The target, a ParB/Spo0J HTH domain-containing protein, has the sequence: MMKAETAAKKLGILLSAAPDSFTAEPISREQLDGILADPPAWLVELRANGPHPRPVVAARLGVSISGLNRAEMTEPLTTAEIKHLLETKPQWLVVERATQHEVREEQIRVKNAQAGKEALAKEAAKKDSSKKHTK

The starting design, a 70-residue minibinder, has the sequence: SARLIIESIIPYLHPNSKKYARELVEEYVKAEDEDEEDVIAEEMYEVLFELPQEIRKLFVEAVRLLKRAQ

Predicted structure:
């Protein structure tokens, strides 16, 4: 059995917005799997419209949770509120979207550089082995 | 120690993220099962997003060790 809070996080929803029938008792893994496989109407509606928990808000805005914290965006937001922010592009959102983009590009560049180092090392080892077998 | 590692990383976060990160550590320690631990750990990675990947991994691993030591 898992806490309703944990199940809500796995479903990507705000616990306080879920119906009392969901929040009244702990949820088994089998019950959660059933909800995921055949979402009830309340879950479909909540996932579509919110209000959304902060991790979902961050993802939909294209920022990090740390970016929301810097902007003091501590409240859940609805889909309409998220859409409004994406349309009006307040300065903090522009800055934080750029920050996330730069961090992700740096992460990709570091990953690619490491992969290239490993590929060169592998090729050097292969070339050395090939020379040993070439008469 | 695990606690020392955690406390050495938190000061690099924005003040609003420091409080959030400390709350997540306490929630992880109190977690009753692996599913709860997993969702909290995923949230830790998002709060630490701007730190180098190795530091994020180190932080999360230190929190796991802290809990096992209890």
């Amino acid at each position: 059995m898992m806490k309703a809070e944990t199940a809500a996080k796995k479903l990507g929803i705000l616990l306080s917005a879920a119906p009392d029938s969901f929040t009244a008792e702990p949820i088994s893994r089998e019950q959660l799997d059933g909800i995921l496989a055949d979402p009830p109407a309340w879950l479909v509606e909540l996932r579509a419209n919110g209000p959304h928990p902060r991790p979902v808000v961050a993802a939909r805005l294209g920022v990090s949770i740390s970016g929301l914290n810097r902007a003091e965006m501590t409240e859940p937001l609805t889909t309409a509120e998220i859409k409004h922010l994406l349309e009006t592009k307040p300065q903090w959102l522009v800055v934080e979207r750029a920050t996330q983009h730069e961090v992700r590009e740096e992460q990709i560049r570091v990953k690619n550089a490491q992969a290239g180092k490993e590929a060169l090392a592998k090729e050097a080892a292969k070339k050395d082995s090939s020379k040993k077998h070439t008469k | 120690s695990a606690r020392l590692i955690i406390e050495s990383i938190i000061p690099y976060l924005h003040p609003n993220s420091k409080k959030y990160a400390r709350e997540l550590v306490e929630e992880y320690v109190k977690a009753e099962d692996e599913d709860e631990e997993d969702v909290i750990a995923e949230e830790m990675y998002e709060v630490l997003f701007e730190l180098p990947q190795e530091i994020r991994k180190l932080f999360v691993e230190a929190v796991r060790l802290l809990k096992r030591a209890q």

The site spans two regions of the target. One comprises its N-terminal residues, including K3, K9 and K10, together with R29, and faces the binder's third helix and the loop before it. The other includes target R54, S64 to R70 and the helix bearing Q100 and V103, and faces the binder's second helix, the end of its third and the adjoining loops.

All structures and effects described here come from a structure prediction model, and no binding was measured. Each trial modifies the parent, the best design so far, which is replaced only when a variant outperforms it.

## Trial 1: positions 17 and 49

The substitutions are S to D at position 17, in helix 2, and F to N at position 49, at the end of helix 3. S17 hydrogen-bonds to target N69, and F49 lies against target S64, Q100, V103 and R104.

The pair is expected to enhance affinity, and this variant becomes the parent. D17 hydrogen-bonds to target S66 and N69, N49 to target Q100 and Q107, and the binder's V47 backbone to target S66. These largely polar surfaces probably suit hydrogen-bonding side chains, though the two contributions cannot be separated.

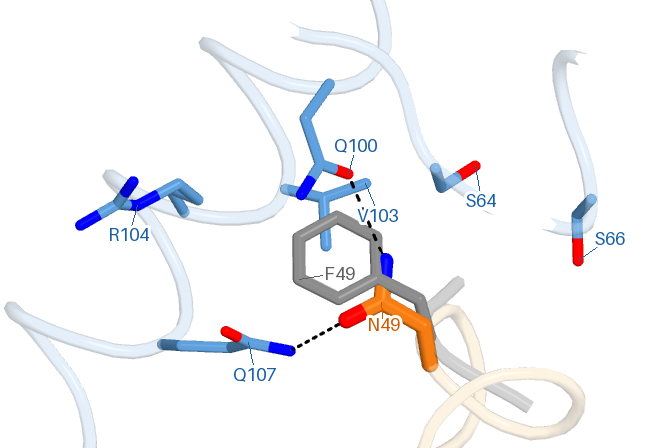
F to N at position 49 near target Q100, V103 and Q107, with the old side chain gray, the new one orange and target residues blue. In every panel, a dashed line is a polar contact in that particular model; some don't hold up in repeat predictions, and the text doesn't count them.

## Trial 2: positions 32, 47, 50 and 56

This trial combines E to Y at position 32, V to S at 47, E to T at 50 and R to L at 56. The loop residues E32 and E50 form salt bridges with target K3 and R70, respectively. The V47 backbone bonds to target S66, and R56, in helix 4, grazes target Q107.

Affinity is expected to fall sharply. The model cannot place the binder reliably, so new contacts are unknown. Removing both salt-bridging acids is a plausible cause.

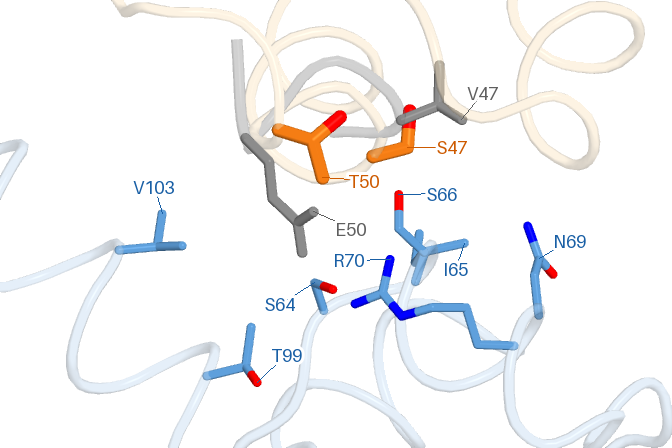
E to T at position 50 and V to S at 47, with target S64, S66 and R70.

## Trial 3: positions 32, 35, 36 and 46

Here the changes are E to N at position 32, D to P at 35, E to G at 36 and E to D at 46. E32 and E36 pair with target K3, and D35 with target K10 and R29, while E46 only brushes target I65 and S66.

A large reduction in affinity is expected. N32 still meets target K3 and D46 rests on target I65, but P35 and G36 hardly reach the target. Binder E27 gains a salt bridge to target K9, which apparently cannot compensate for those lost. Proline and glycine may also unsettle the start of helix 3.

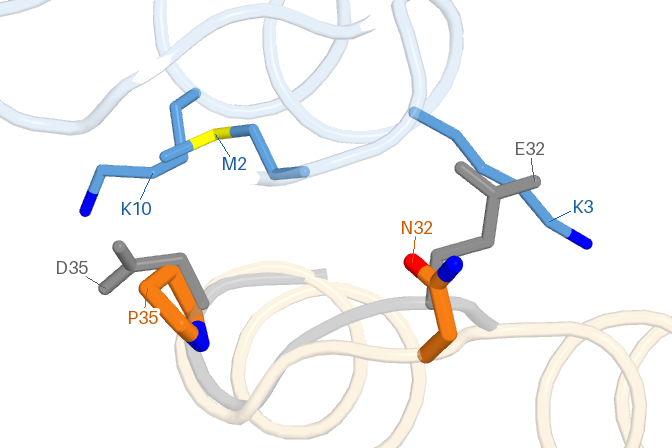
D to P at position 35 and E to N at 32 near target M2, K3 and K10, with the old binder laid onto the new pose.

## Trial 4: position 50

The only substitution is E to V at position 50, where the glutamate pairs with target R70 and leans on target V103.

This is expected to reduce affinity greatly. Valine keeps the V103 contact but cannot form the salt bridge, and hydrogen bonds from binder V47 to target S66 and binder N49 to target Q107 disappear. The carboxylate seems to hold this whole segment in place.

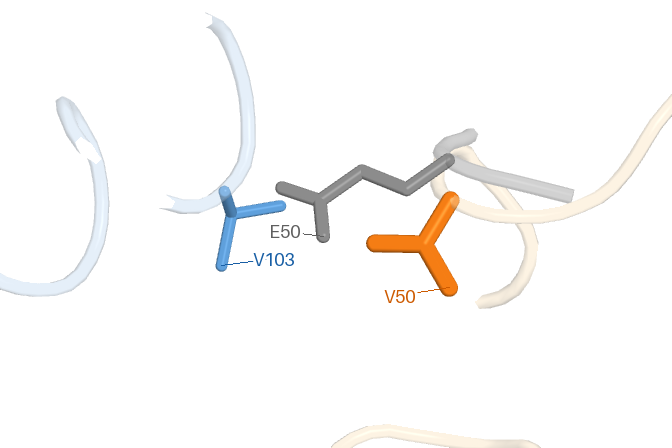
E to V at position 50 beside target V103, with the old binder laid onto the new pose.

## Trial 5: positions 16, 17, 49 and 50

The variant carries N to A at position 16, D to P at 17, N to S at 49 and E to Q at 50. N16 hydrogen-bonds to the backbone of target N69, D17 to target S66 and N69, and N49 to target Q100 and Q107. E50 pairs with target R70.

Much lower affinity is expected, and no dependable complex emerges. Removing polar groups from helix 2 while neutralising position 50 probably weakens neighbouring anchors together.

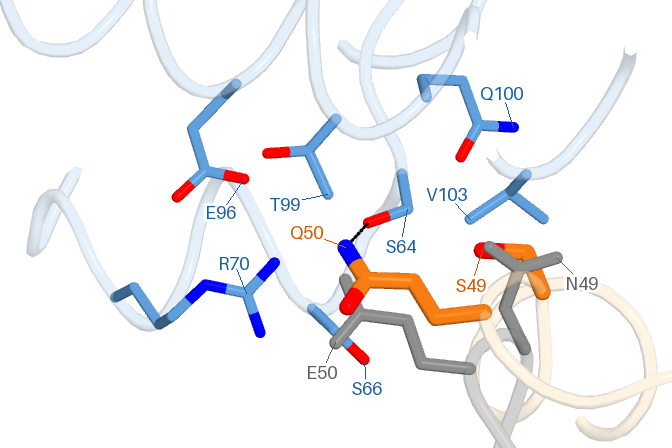
E to Q at position 50 and N to S at 49, with target R70, Q100 and V103.

## Trial 6: positions 39 and 56

V to A at position 39 accompanies R to Y at position 56. V39, in helix 3, nestles against target K9 and K10, whereas R56 scarcely contacts target Q107.

The expected result is a severe reduction in affinity, with the binder's placement left uncertain. Alanine may be too small to cover the lysines' hydrocarbon stems, but the bulky tyrosine could also be responsible.

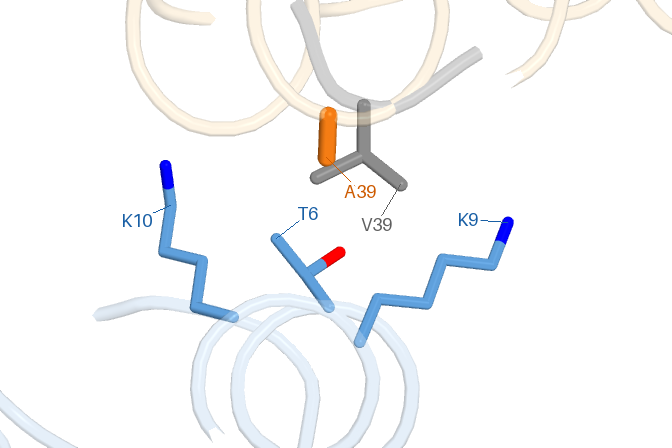
V to A at position 39, with target T6, K9 and K10.

## Trial 7: position 14

This trial makes H to F at position 14, a loop residue lying against target R70.

The substitution is expected to reduce affinity. F14 also lies against R70, but the bond between binder V47 and target S66 is lost, as is binder E32's packing against target K3. The local contact does not explain the decline, which may reflect a shift of the binder.

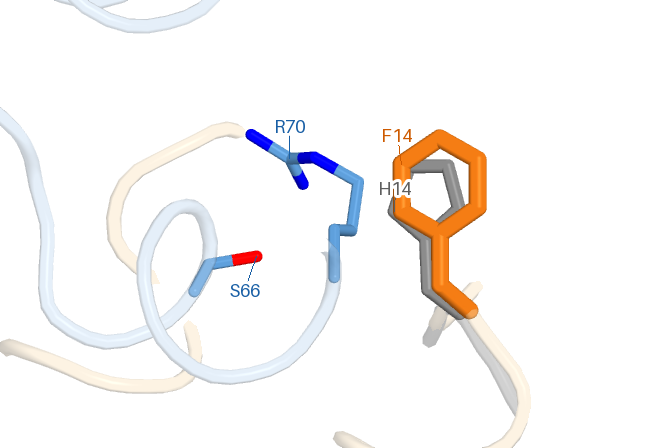
H to F at position 14, with target S66 and R70.

## Trial 8: positions 14 and 17

H to N at position 14 is paired with D to S at position 17, restoring the original serine. H14 contacts target R70, and D17 bonds to target S66 and N69.

Together they are expected to reduce affinity. S17 retains both partners and N14 adds hydrogen bonding to target S66, yet binder V47 again loses its bond to S66. Binder E27 pairs with target K9 but also nears the like-charged target E5. The added hydrogen bonding may simply displace a better arrangement.

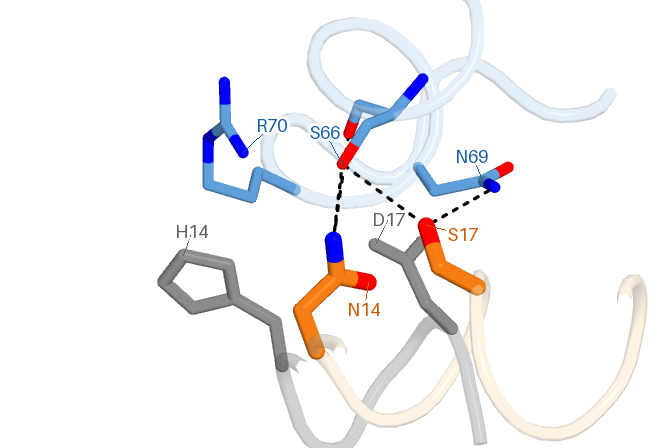
D to S at position 17 and H to N at 14, with target S66, N69 and R70.

## Trial 9: position 33

The substitution is D to L at position 33, in the loop before helix 3, where aspartate skims target M1, M2 and K3.

Lower affinity is expected. L33 settles against both methionines and other contacts form nearby, but binder D35 stops packing against target M2 and K10, and binder E32 against target K3. The new hydrophobic contact seems to rearrange the acidic patch at a net cost.

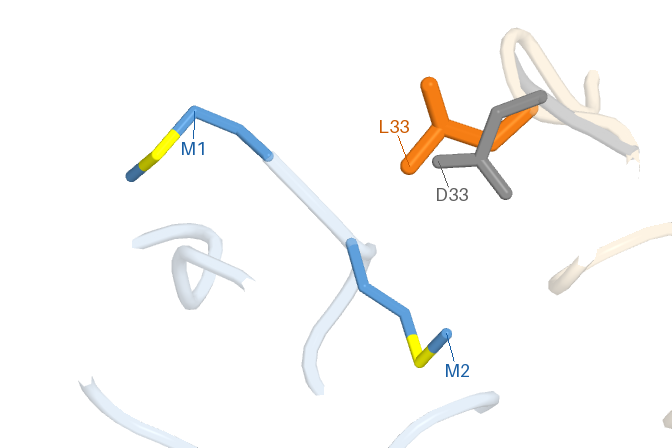
D to L at position 33 near target M1 and M2, with the old binder laid onto the new pose.

## Trial 10: positions 43 and 49

Helix 3 receives E to N at position 43 and N to Y at position 49. E43 forms a salt bridge with target K9, and N49 bonds to target Q100 and Q107.

These changes are expected to reduce affinity drastically, and the model finds no convincing pose. The lost charge and the bulky ring probably disturb both regions of the site at once.

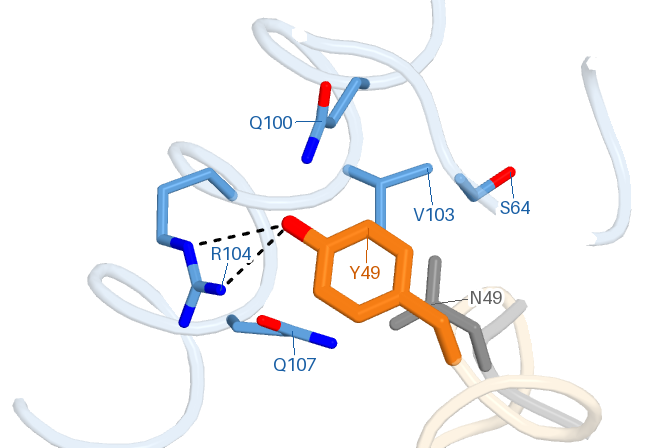
N to Y at position 49, with target Q100, V103 and Q107.

## Trial 11: positions 35, 36, 43 and 56

The substitutions are D to N at position 35, E to R at 36, E to D at 43 and R to I at 56. D35 pairs with target K10 and R29, E36 with target K3 and E43 with target K9. R56 lightly contacts target Q107.

Affinity is expected to drop steeply, with no trustworthy binding mode. Neutralising one acid and reversing another's charge likely spoils the match to the target's basic N-terminal region.

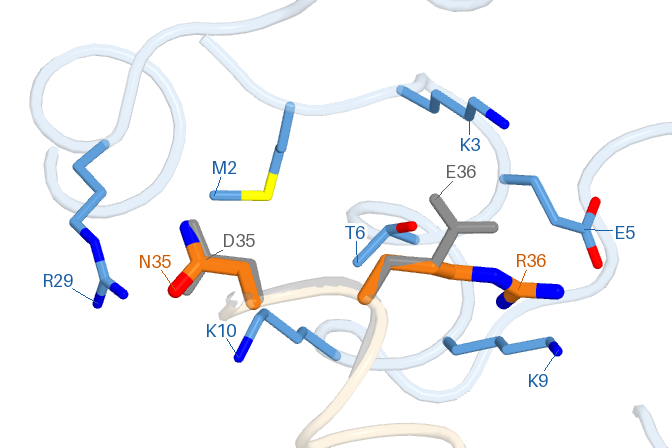
D to N at position 35 and E to R at 36 near target K3, K10 and R29, with the variant laid onto the parent's pose.

## Trial 12: positions 46 and 56

E to D at position 46 comes with R to Q at position 56. Both old residues are marginal, E46 brushing target I65 and S66, and R56 target Q107.

The combination is expected to enhance affinity and becomes the parent. D46 rests on target I65, which binder Y20 largely vacates, while Q56 remains peripheral. Binder E50 gains a hydrogen bond to target S64. A shorter side chain may allow a closer fit, or shedding a positive charge may suit this basic site.

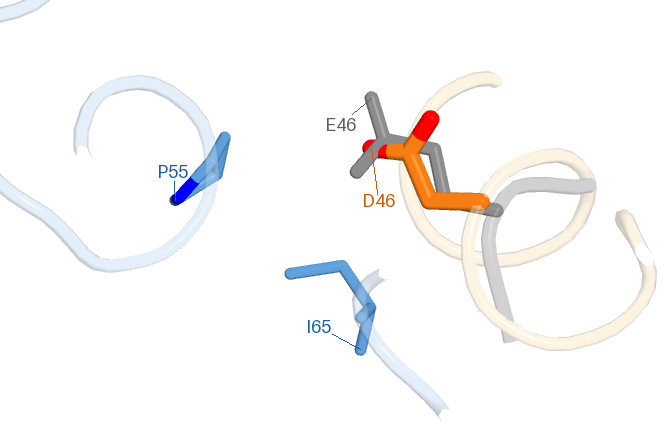
E to D at position 46, with target P55 and I65.

## Trial 13: position 50

This variant has E to Y at position 50. The glutamate bonds to target S64, pairs with target R70 and touches target V103, although it also lies near the acidic target E96.

A major reduction in affinity is expected. Y50 instead lies against target S66, and the backbone bonds from binder V47 and N49 to the target are lost. As with valine, the salt bridge apparently matters more than any relief from repulsion by E96.

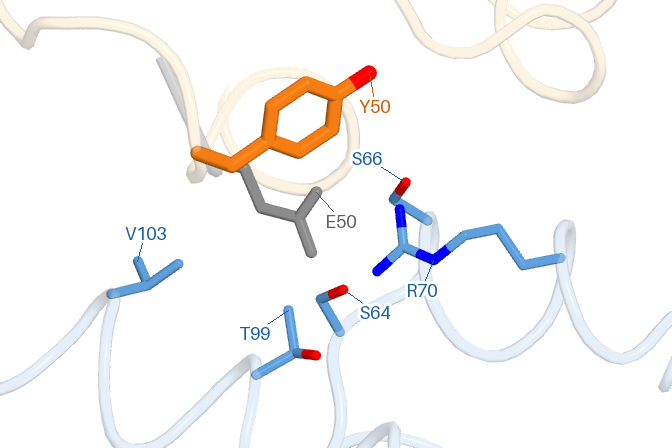
E to Y at position 50, with target S64, S66 and R70.

## Trial 14: position 20

The change is Y to D at position 20, in helix 2, where the ring now makes only glancing contact with target I65 and N69.

Affinity is expected to rise, and the substitution is carried forward. D20 hydrogen-bonds to target N69, and binder E50 gains contact with target S66. A small acid probably uses this polar spot, near target R54, better than a loosely held ring.

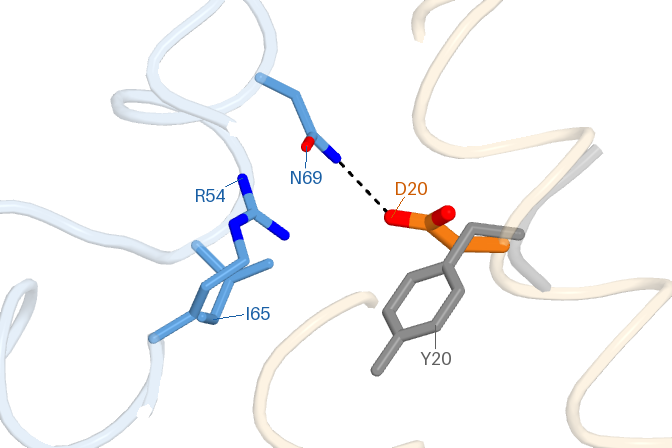
Y to D at position 20, with target R54, I65 and N69.

## Trial 15: positions 49 and 50

N to M at position 49 joins E to R at position 50. N49 bonds to target Q100 and, through its backbone, Q107. E50's partners include target S64 and R70.

The pair is expected to reduce affinity substantially, leaving the complex poorly defined. Arginine would put a positive charge beside target R70, and methionine cannot reproduce the amide's hydrogen bonding.

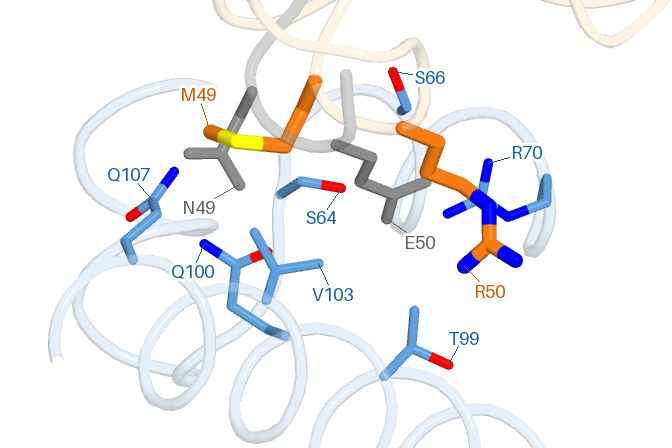
E to R at position 50 and N to M at 49, with target S64, R70 and Q100.

## Trial 16: positions 16, 46, 50 and 56

This trial introduces N to D at position 16, D to I at 46, E to R at 50 and Q to A at 56. N16 bonds to the target N69 backbone, D46 contacts target I65, E50 pairs with target R70, and Q56 grazes target Q107.

Far lower affinity is expected, and the binder has no credible placement. Charge reversal at position 50 is the likeliest cause, so little can be concluded about the other substitutions.

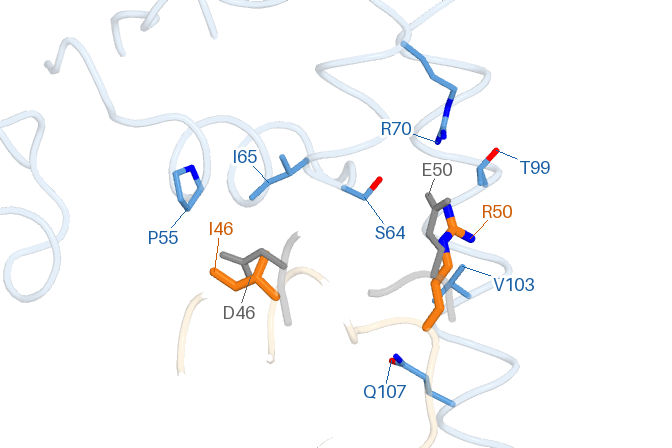
E to R at position 50 and D to I at 46, with target S64, I65 and R70.

## Trial 17: positions 16 and 32

The substitutions are N to T at position 16 and E to R at position 32. N16 hydrogen-bonds to the backbone of target N69, while E32 by now only skims target K3.

They are expected to reduce affinity. T16 hardly reaches N69, R32 makes no lasting contact, and binder E50 stops packing against target S66. Threonine may be too short for the backbone bond, and arginine may be repelled by K3.

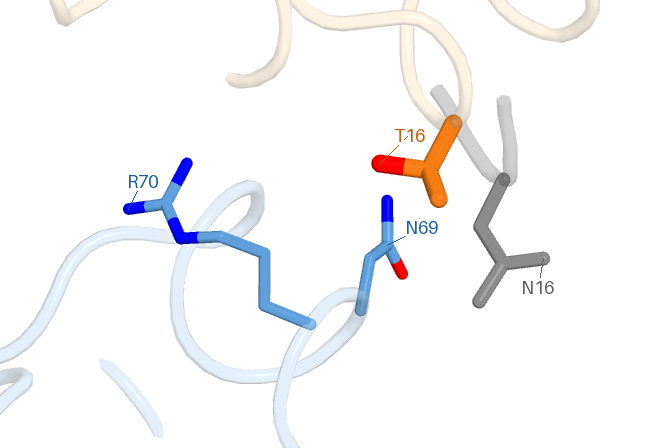
N to T at position 16, with target N69 and R70.

## Trial 18: positions 10, 11, 12 and 58

Helix 1 receives I to L at position 10, P to A at 11 and Y to K at 12, and helix 4 receives L to A at 58. None of the old residues contacts the target consistently.

The set is expected to enhance affinity and gives the new parent. The new residues also stay off the interface. Binder E50 packs more closely against target S64, while binder D46 and Q53 lose packing against target I65 and Q107, respectively. These contacts do not explain the gain, though replacing proline might regularise helix 1.

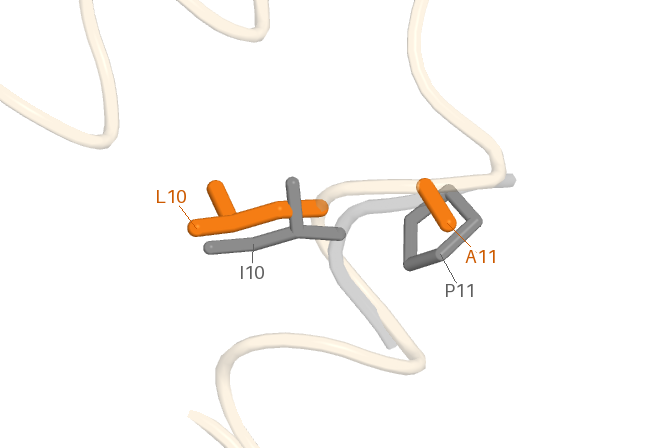
I to L at position 10 and P to A at 11, with no target residue close enough to draw.

## Trial 19: positions 27, 32, 43 and 50

The variant combines E to Q at positions 27 and 32 with E to D at positions 43 and 50. E27 and E32 brush target K9 and K3, respectively. E43 pairs with target K9 and E50 with target R70.

A reduction in affinity is expected. Both aspartates keep their salt bridges, but D43 no longer packs against target K9, nor D50 against target S64 and S66, despite some new packing elsewhere. Q27 stays marginal and Q32 loses contact. Shorter reach or the smaller negative charge could account for the decline.

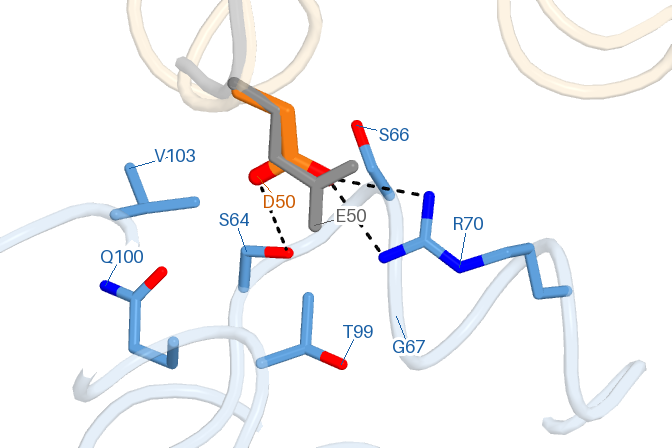
E to D at position 50, with target S64, S66, R70 and V103.

## The final design

The best design is that of trial 18, which incorporates the substitutions of trials 1, 12 and 14. Its interface is predicted with confidence, and its expected affinity is far higher than that of the starting design.

Its sequence is: SARLIIESILAKLHPNDKKDARELVEEYVKAEDEDEEDVIAEEMYDVLNELPQEIQKAFVEAVRLLKRAQ

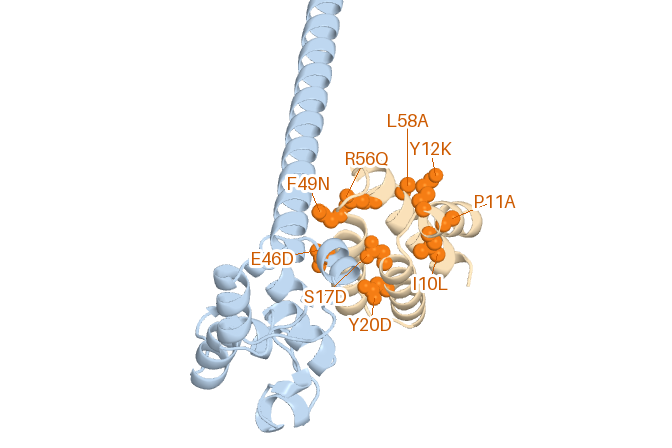
The final complex, with the target pale blue, the binder pale orange and side chains that differ from the start shown as orange spheres.

## What the target wants from a binder

The predictions favor an acidic, hydrogen-bonding face. The clearest requirement is glutamate at binder position 50, which pairs with target R70 and bonds to target S64. Valine or tyrosine alone is expected to reduce affinity greatly there, and no variant replacing this glutamate improves on its parent.

Around it, the predictions favor compact polar residues. Binder N16, D17 and D20 all engage target N69, and D20, the only gain traced to a single substitution, also pairs with target R54 in the final complex. Binder N49 bonds to target Q100 and Q107, and the binder's V47 backbone bonds to target S66, a contact lost in several poorer variants.

The target's N-terminal region appears to need acids at binder positions 35, 36 and 43, facing K10 and R29, K3, and K9, respectively, with the small hydrophobic V39 against the lysine stems. That evidence comes from combined substitutions and is less specific. The predictions argue against neutralising or reversing these charges, placing proline or glycine at the start of helix 3, and trading polar residues for hydrophobic ones at positions 14, 33 and 50.